# Designing a minibinder against ribosomal protein bS6

The target was small ribosomal subunit protein bS6 from a Clostridiaceae bacterium.

Target sequence: MTGPFSPGGGEKVARKYEVVYILNPALGEEAVNAIVERIQALIESSATIDQVDVWGRRRLAYEIDDQKEGFYVLVNFSAEGEFPKELERVLRITEGVLRYMVIRTDD

Starting binder: MTKKEKLKLLQKLLRVIHRKIFRKMSPKAKQIYIDLRFEIKDYLEKPISDKKFEAIIKSFEEMYEDIKKNPKNLDPKLEKRFEEVIKIAKQ

Modelled complex:
Amino acid sequence: MTGPFSPGGGEKVARKYEVVYILNPALGEEAVNAIVERIQALIESSATIDQVDVWGRRRLAYEIDDQKEGFYVLVNFSAEGEFPKELERVLRITEGVLRYMVIRTDD
Amino acid sequence: MTKKEKLKLLQKLLRVIHRKIFRKMSPKAKQIYIDLRFEIKDYLEKPISDKKFEAIIKSFEEMYEDIKKNPKNLDPKLEKRFEEVIKIAKQ
Repeated sequence: MTGPFSPGGGEKVARKYEVVYILNPALGEEAVNAIVERIQALIESSATIDQVDVWGRRRLAYEIDDQKEGFYVLVNFSAEGEFPKELERVLRITEGVLRYMVIRTDD
Repeated sequence: MTKKEKLKLLQKLLRVIHRKIFRKMSPKAKQIYIDLRFEIKDYLEKPISDKKFEAIIKSFEEMYEDIKKNPKNLDPKLEKRFEEVIKIAKQ
């Protein structure tokens, strides 16, 4: 437990992040939208969304699971603590996510 | 330098690009950037053919040419780093 004289610079630092995740469009529009809604709700529950860019269907640079296209979603958010690791964990286990990357954007 | 060493150098430059200018880049350049981040990450962990490596370099050059269209986003130090890294990667 930190006492009343906590060092002035270390507490509750929000940092800026961007997540890029790519969904399998072969799941169908309803399933894709459900995943987008679920991931956005997760981020909203534990972080502050700064911007959402749904790019939609784009050609992949190379095939993933025999898919030539992916459904791209970019979310910029501000978060404290370990939430980015939790987001990565959820994306890793979410059926239909082909690729994901969480990038820190503020340094 | 080996291809993997060159990929690591490109990856380092991509992180600098993201911190400094990504939000100001065109949609075209942003798409190339994202695809390069994923592709380089993959090929750091598996063998890469000469053909695929050359395609990565060409994508990098395409991104750079697009970024240069708005030179306000490209300070001289970052510009030098772009050019040095691309030159090294093509050797």

All structures here were predicted, and every statement about binding was computed from them, not measured.

## 1. p.Arg23Lys and p.Ile34Tyr

Together, p.Arg23Lys and p.Ile34Tyr gave a predicted gain and became the running best. In binder helix 2, Tyr34 kept isoleucine's contacts with the target's strand residues Val20, Trp55 and Leu74 and added a hydrogen bond to target Glu18. Lys23, in helix 1, lost arginine's faint contacts, so tyrosine seemed the likelier contributor, though it was not tested alone.

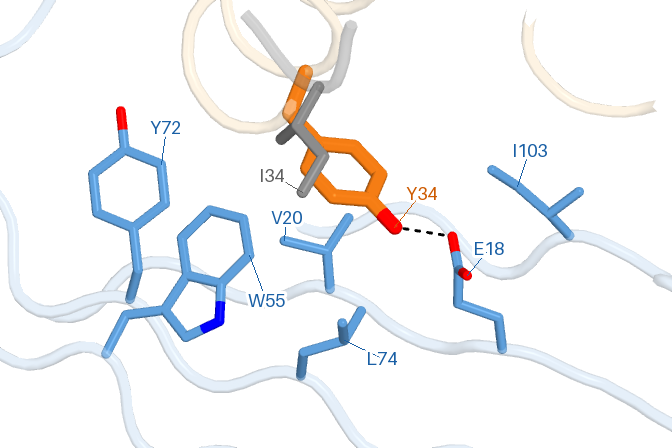
The p.Ile34Tyr change, with the old side chain gray, the new one orange, and target residues including Glu18, Val20, Trp55 and Leu74 blue. Dashes in these pictures mark polar contacts in a single prediction; the text counts only contacts that most of the models share.

## 2. p.Lys23Arg and p.Lys28Asp

With p.Lys23Arg and p.Lys28Asp, the design came out far ahead in the prediction, and both were kept. The restored Arg23 only grazed target Asn76 and Thr105. In helix 2, where Lys28 had lacked a steady partner, the negatively charged Asp28 formed a salt bridge with target Arg58. Binder Tyr34 also reached target Met101.

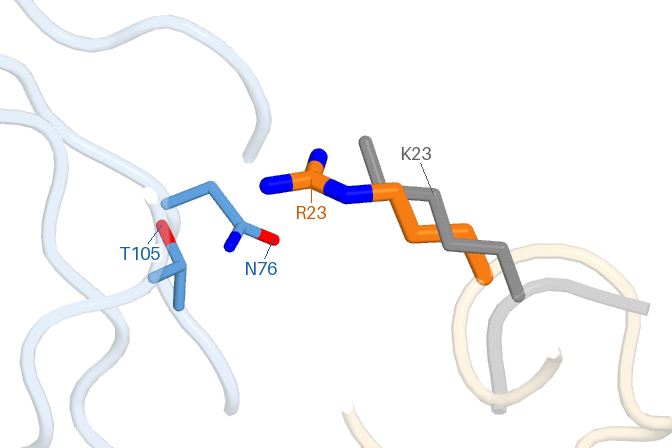
The p.Lys23Arg change near target Asn76 and Thr105.

## 3. p.Lys30His and p.Ser59Glu

The pair p.Lys30His and p.Ser59Glu was computed to be strongly unfavorable and was dropped. His30 lay against target Trp55 as lysine had, while Glu59, in helix 3, brushed target Ala61 but no longer Tyr62. Binder Asp28 lost its salt bridge and Tyr34 its contact with target Met101, possible costs that could not be assigned to either change.

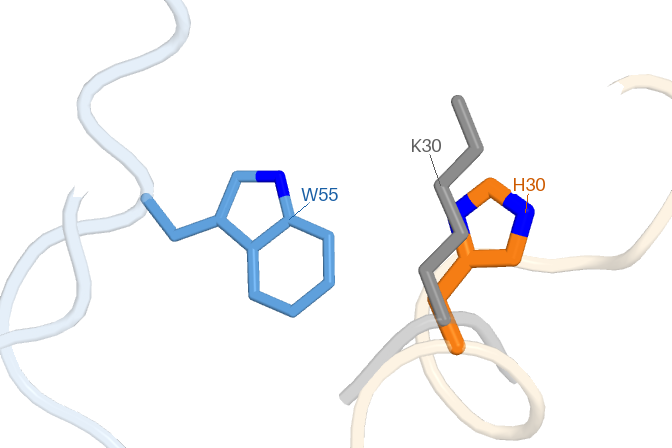
The p.Lys30His change beside target Trp55.

## 4. p.Ile32Leu

A predicted loss followed p.Ile32Leu, so isoleucine stayed. Neither side chain at this helix 2 position steadily touched the target. Binder Tyr34 lost contact with target Met101, hinting at an indirect effect on how the helix sat.

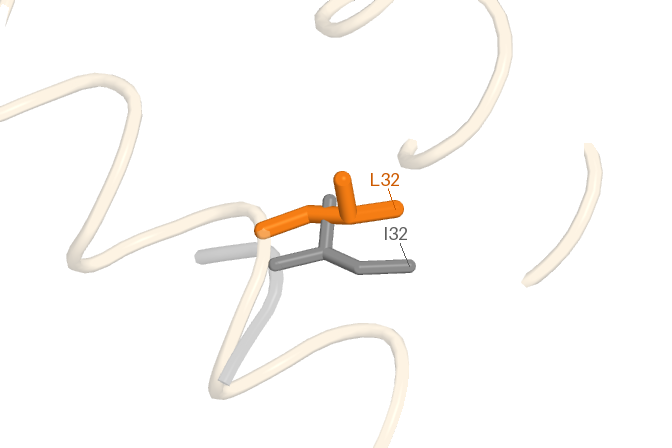
The p.Ile32Leu change, with no target residue close enough to draw.

## 5. p.Asp28Lys

The reversal p.Asp28Lys was expected to make a much weaker binder and was discarded. The salt bridge to target Arg58 vanished, as did binder Gln31's hydrogen bond to that arginine and binder Tyr34's contact with target Met101. This design isolated position 28 and suggested that Arg58 favored an opposite charge nearby.

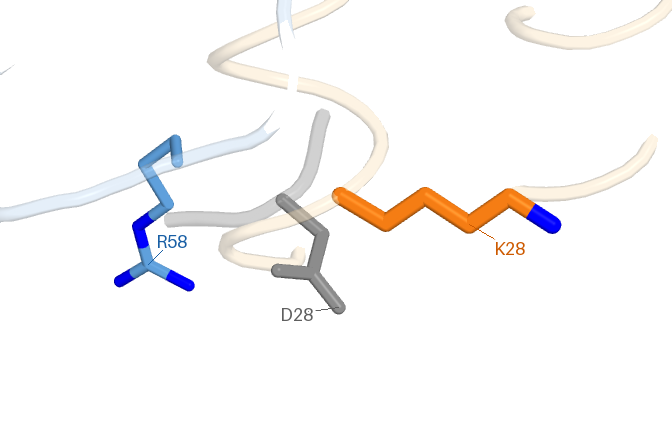
The p.Asp28Lys change beside target Arg58.

## 6. p.His18Ala and p.Leu36Trp

Combining p.His18Ala with p.Leu36Trp brought a large predicted loss, and neither was kept. His18, in helix 1, had hydrogen-bonded to target Glu18 and rested against Ile103; Leu36, in helix 2, had skimmed target Tyr62. The altered binder could not be placed reliably, leaving its contacts unknown.

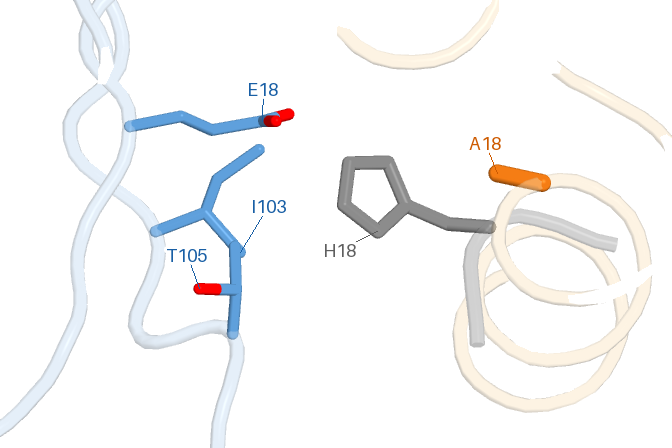
The p.His18Ala change with target Glu18, Ile103 and Thr105.

## 7. p.Arg37Met and p.Ser59Ala

The design carrying p.Arg37Met and p.Ser59Ala came out far behind in the prediction and was set aside. Met37, in helix 2, preserved arginine's contact with target Met101, while Ala59 lost serine's light touch on target Ala61 and Tyr62. Binder Tyr34 traded target Met101 for Trp55, and binder Glu39 even gained a salt bridge to target Arg99. The contacts did not readily explain the outcome.

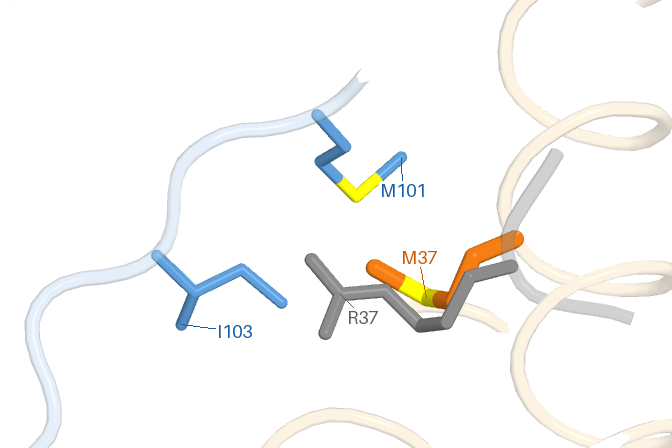
The p.Arg37Met change with target Met101 and Ile103.

## 8. p.Arg23Val and p.Gln31Lys

Introducing p.Arg23Val and p.Gln31Lys was computed to be highly unfavorable, leaving the running best unchanged. Val23 had no lasting target contact. Lys31, in helix 2, retained glutamine's hydrogen bond to the backbone of target Arg59 but lost the one to Arg58, and binder Asp28's salt bridge also broke. Positive charge beside Arg58 plausibly disrupted this network, although valine may have contributed.

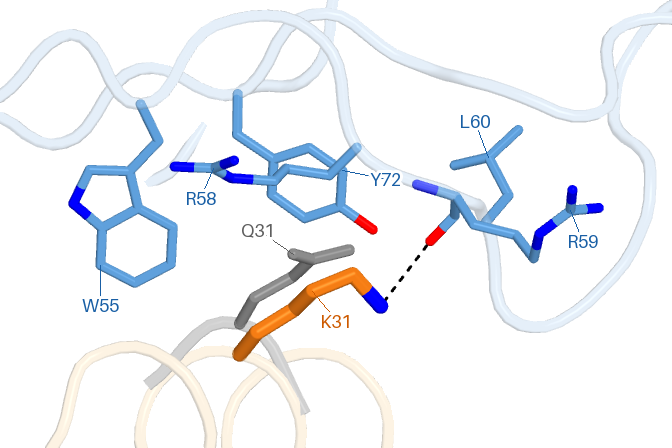
The p.Gln31Lys change among target Trp55, Arg58, Arg59 and Tyr72.

## 9. p.Phe22Trp and p.Ile56Phe

A much weaker binder was expected from p.Phe22Trp with p.Ile56Phe, and both were dropped. In helix 1, Phe22 had lightly touched target Glu18 and Leu74. The larger Trp22 pressed against target Trp55 and Leu74, while binder Tyr34 exchanged target Leu74 and Met101 for Trp55, suggesting crowding. Phe56, in helix 3, made no steady target contact but could have disturbed the binder's fold.

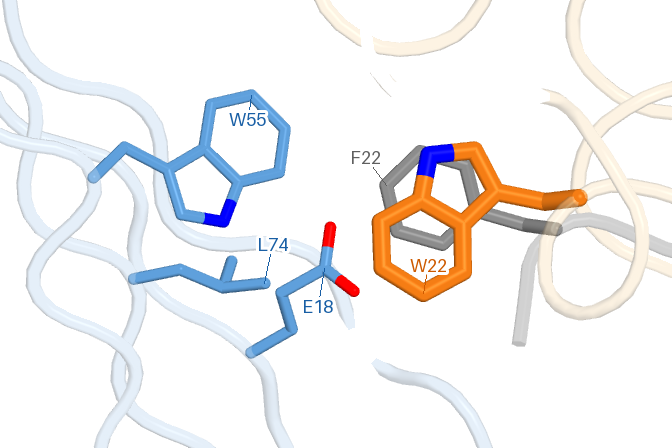
The p.Phe22Trp change with target Glu18, Trp55 and Leu74.

## 10. p.Phe22Asn

Alone, p.Phe22Asn produced a large predicted loss, so phenylalanine remained. Asn22 still grazed target Glu18 but not Leu74, and binder Tyr34 shifted from target Met101 to Trp55. A small polar side chain apparently could not replace the ring beside this hydrophobic patch.

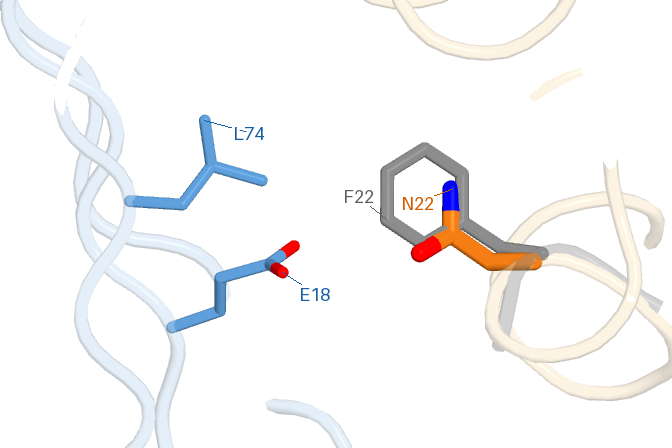
The p.Phe22Asn change near target Glu18 and Leu74.

## 11. p.Lys30Gln and p.Asp42Glu

With p.Lys30Gln and p.Asp42Glu, the design came out about level in the prediction, and the running best stood. Both helix 2 positions kept their roles: Gln30 leaned on target Trp55, and Glu42 preserved the negative charge and the salt bridge to target Arg99.

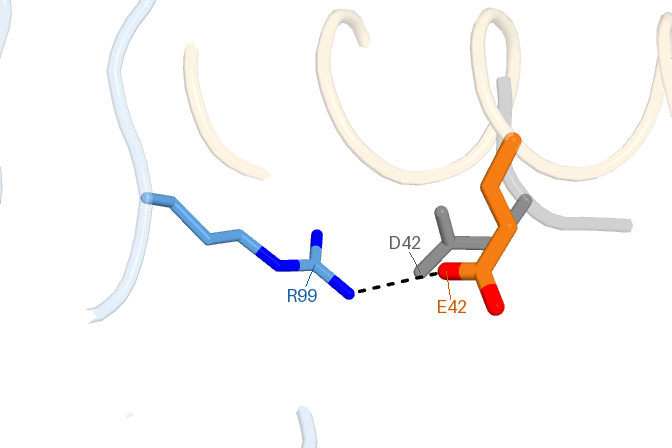
The p.Asp42Glu change beside target Arg99.

## 12. p.His18Asn

The single change p.His18Asn fell far behind in the prediction and was not retained. Histidine's hydrogen bond to target Glu18 and its contact with Ile103 both disappeared. Asparagine can also form hydrogen bonds, but probably lacked the reach or shape needed here.

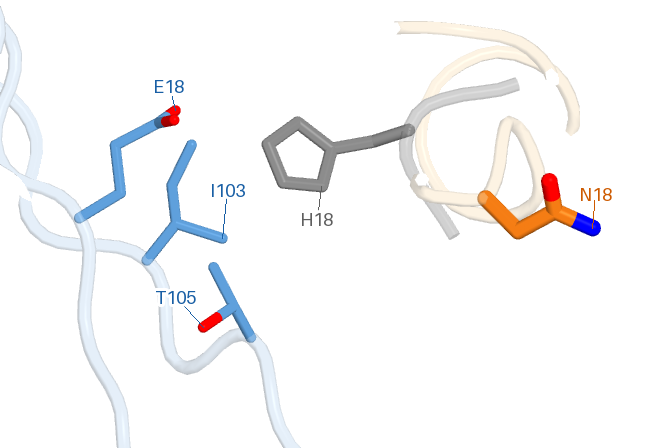
The p.His18Asn change with target Glu18, Ile103 and Thr105.

## 13. p.Pro27Leu

The design with p.Pro27Leu was expected to be a much stronger binder and became the running best. Pro27, early in helix 2, had made no steady target contact. Leu27 settled against target Trp55 and Arg58, and binder Phe22 now sat firmly against target Leu74. Leucine's longer nonpolar side chain likely extended the buried surface.

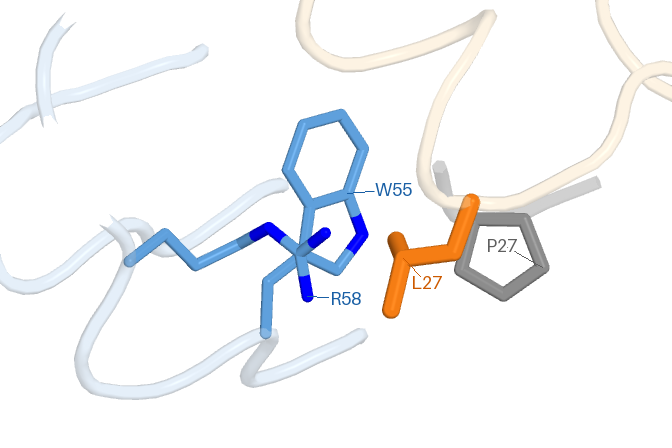
The p.Pro27Leu change beside target Trp55 and Arg58.

## 14. p.Arg19Lys and p.Tyr34Ile

Pairing p.Arg19Lys with p.Tyr34Ile led to a large predicted loss, and neither went forward. Lys19, in helix 1, turned a faint contact with target Asp107 into a salt bridge and a backbone hydrogen bond. Ile34 touched target Val20, Trp55 and Tyr72 but gave up Glu18, Leu74 and Met101. Losing tyrosine's ring and hydroxyl probably outweighed the new bonds.

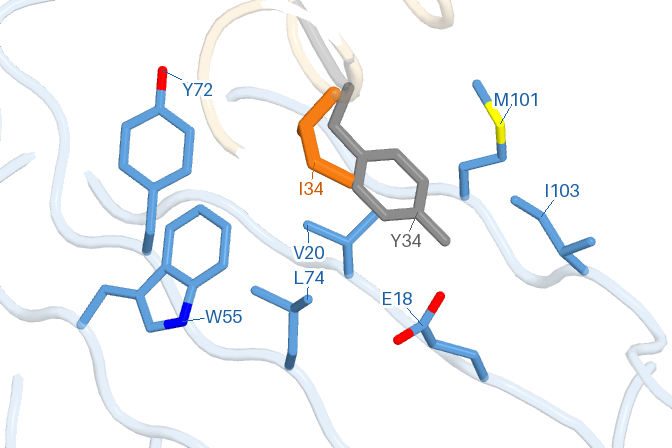
The p.Tyr34Ile change among target residues including Glu18, Val20, Trp55, Leu74 and Met101.

## 15. p.Phe38Trp and p.Lys52Ile

The changes p.Phe38Trp and p.Lys52Ile were computed to be unfavorable together and were discarded. Trp38, in helix 2, kept phenylalanine's contacts with target Val20, Ile22, Arg99, Tyr100 and Met101, adding a hydrogen bond to the Tyr100 backbone. However, binder Tyr34 parted from target Leu74, and Ile52, in helix 3, lost lysine's slight contact with target Tyr62. Either change could have been responsible.

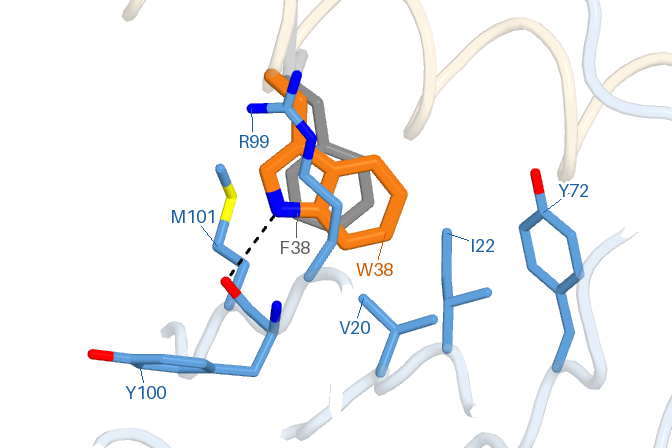
The p.Phe38Trp change among target Val20, Ile22, Arg99, Tyr100 and Met101.

## 16. p.His18Tyr and p.Ser59Asp

The prediction put p.His18Tyr with p.Ser59Asp far behind, so the running best held. Tyr18 rested on target Thr105 in place of Glu18 and Ile103, and binder Phe22 lost target Trp55 and Leu74. Asp59 brushed target Ala61 rather than Tyr62. The bigger ring seemed a poor substitute for histidine, though its effect was not isolated.

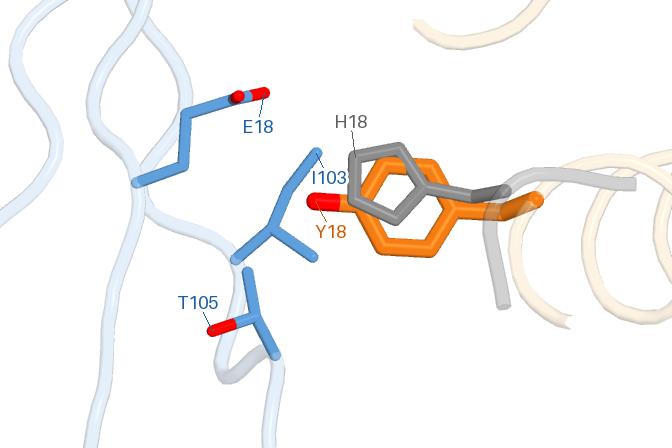
The p.His18Tyr change with target Glu18, Ile103 and Thr105.

## 17. p.Arg37Met

By itself, p.Arg37Met was computed to be roughly neutral and was not adopted. Methionine met target Met101 as arginine had, so the charge appeared dispensable. This pointed to p.Ser59Ala, or the combination, as the problem in design 7, although the running best had since acquired Leu27.

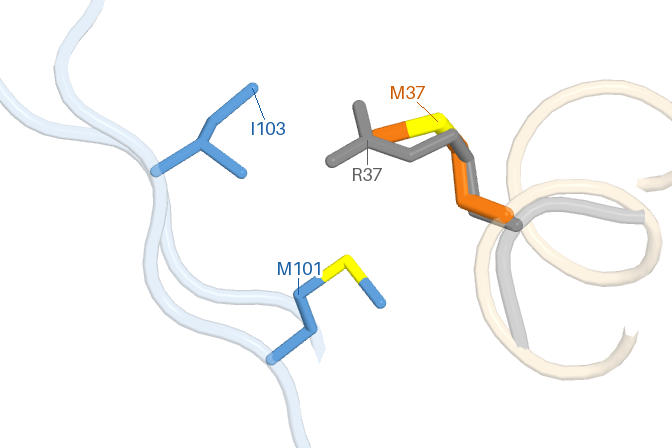
The p.Arg37Met change near target Met101 and Ile103.

## 18. p.Leu9Val

Predicted binding was essentially unchanged by p.Leu9Val, and leucine stayed. Consistent with this, neither side chain at this helix 1 position made lasting contact with the target.

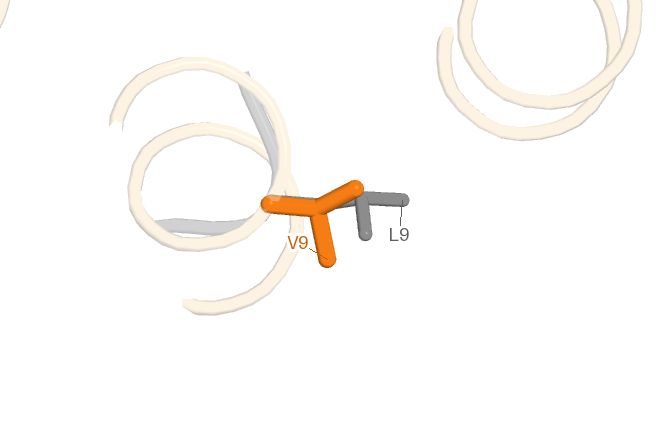
The p.Leu9Val change, with no target residue near enough to show.

## The overall best design

Design 13 was the best overall and was expected to be a much stronger binder than the start. It carried p.Pro27Leu, p.Lys28Asp and p.Ile34Tyr, and its interface was predicted with confidence.

Final binder: MTKKEKLKLLQKLLRVIHRKIFRKMSLDAKQIYYDLRFEIKDYLEKPISDKKFEAIIKSFEEMYEDIKKNPKNLDPKLEKRFEEVIKIAKQ

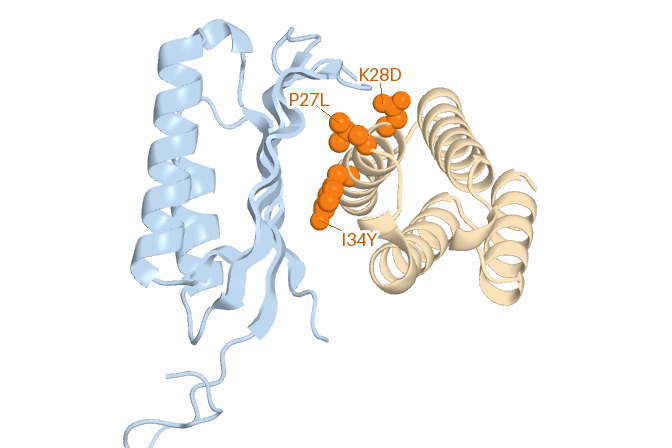
The final complex, with the target pale blue, the binder pale orange, and side chains differing from the start as orange spheres.

## What the predictions favored

Binder helix 2 supplied most of the interface, laying nonpolar surface across the target's strands. The predictions favored Leu27 against target Trp55 and Arg58. Paired changes also supported Tyr34, which covered target Val20, Leu74 and Met101 while hydrogen-bonding to Glu18. Binder Phe38 occupied the adjoining patch around target Ile22 and Tyr100. In helix 1, His18 and Phe22 each came out far ahead of asparagine, and designs with larger rings there also fared poorly.

Near the target's arginines, the favored designs offered acidic or neutral polar partners: Asp28 and Gln31 for target Arg58, and either acid at binder position 42 for target Arg99. Binder Asp35 hydrogen-bonded to target Tyr72 but was never varied. Glutamine at binder position 30 and methionine at 37 appeared tolerated.

The predictions argued against lysine at binder position 28 and probably 31, against leucine at 32, and, less certainly, against replacing Ser59, which was only changed in pairs. They favored extending nonpolar contact while preserving the polar bonds to target Glu18 and Arg58.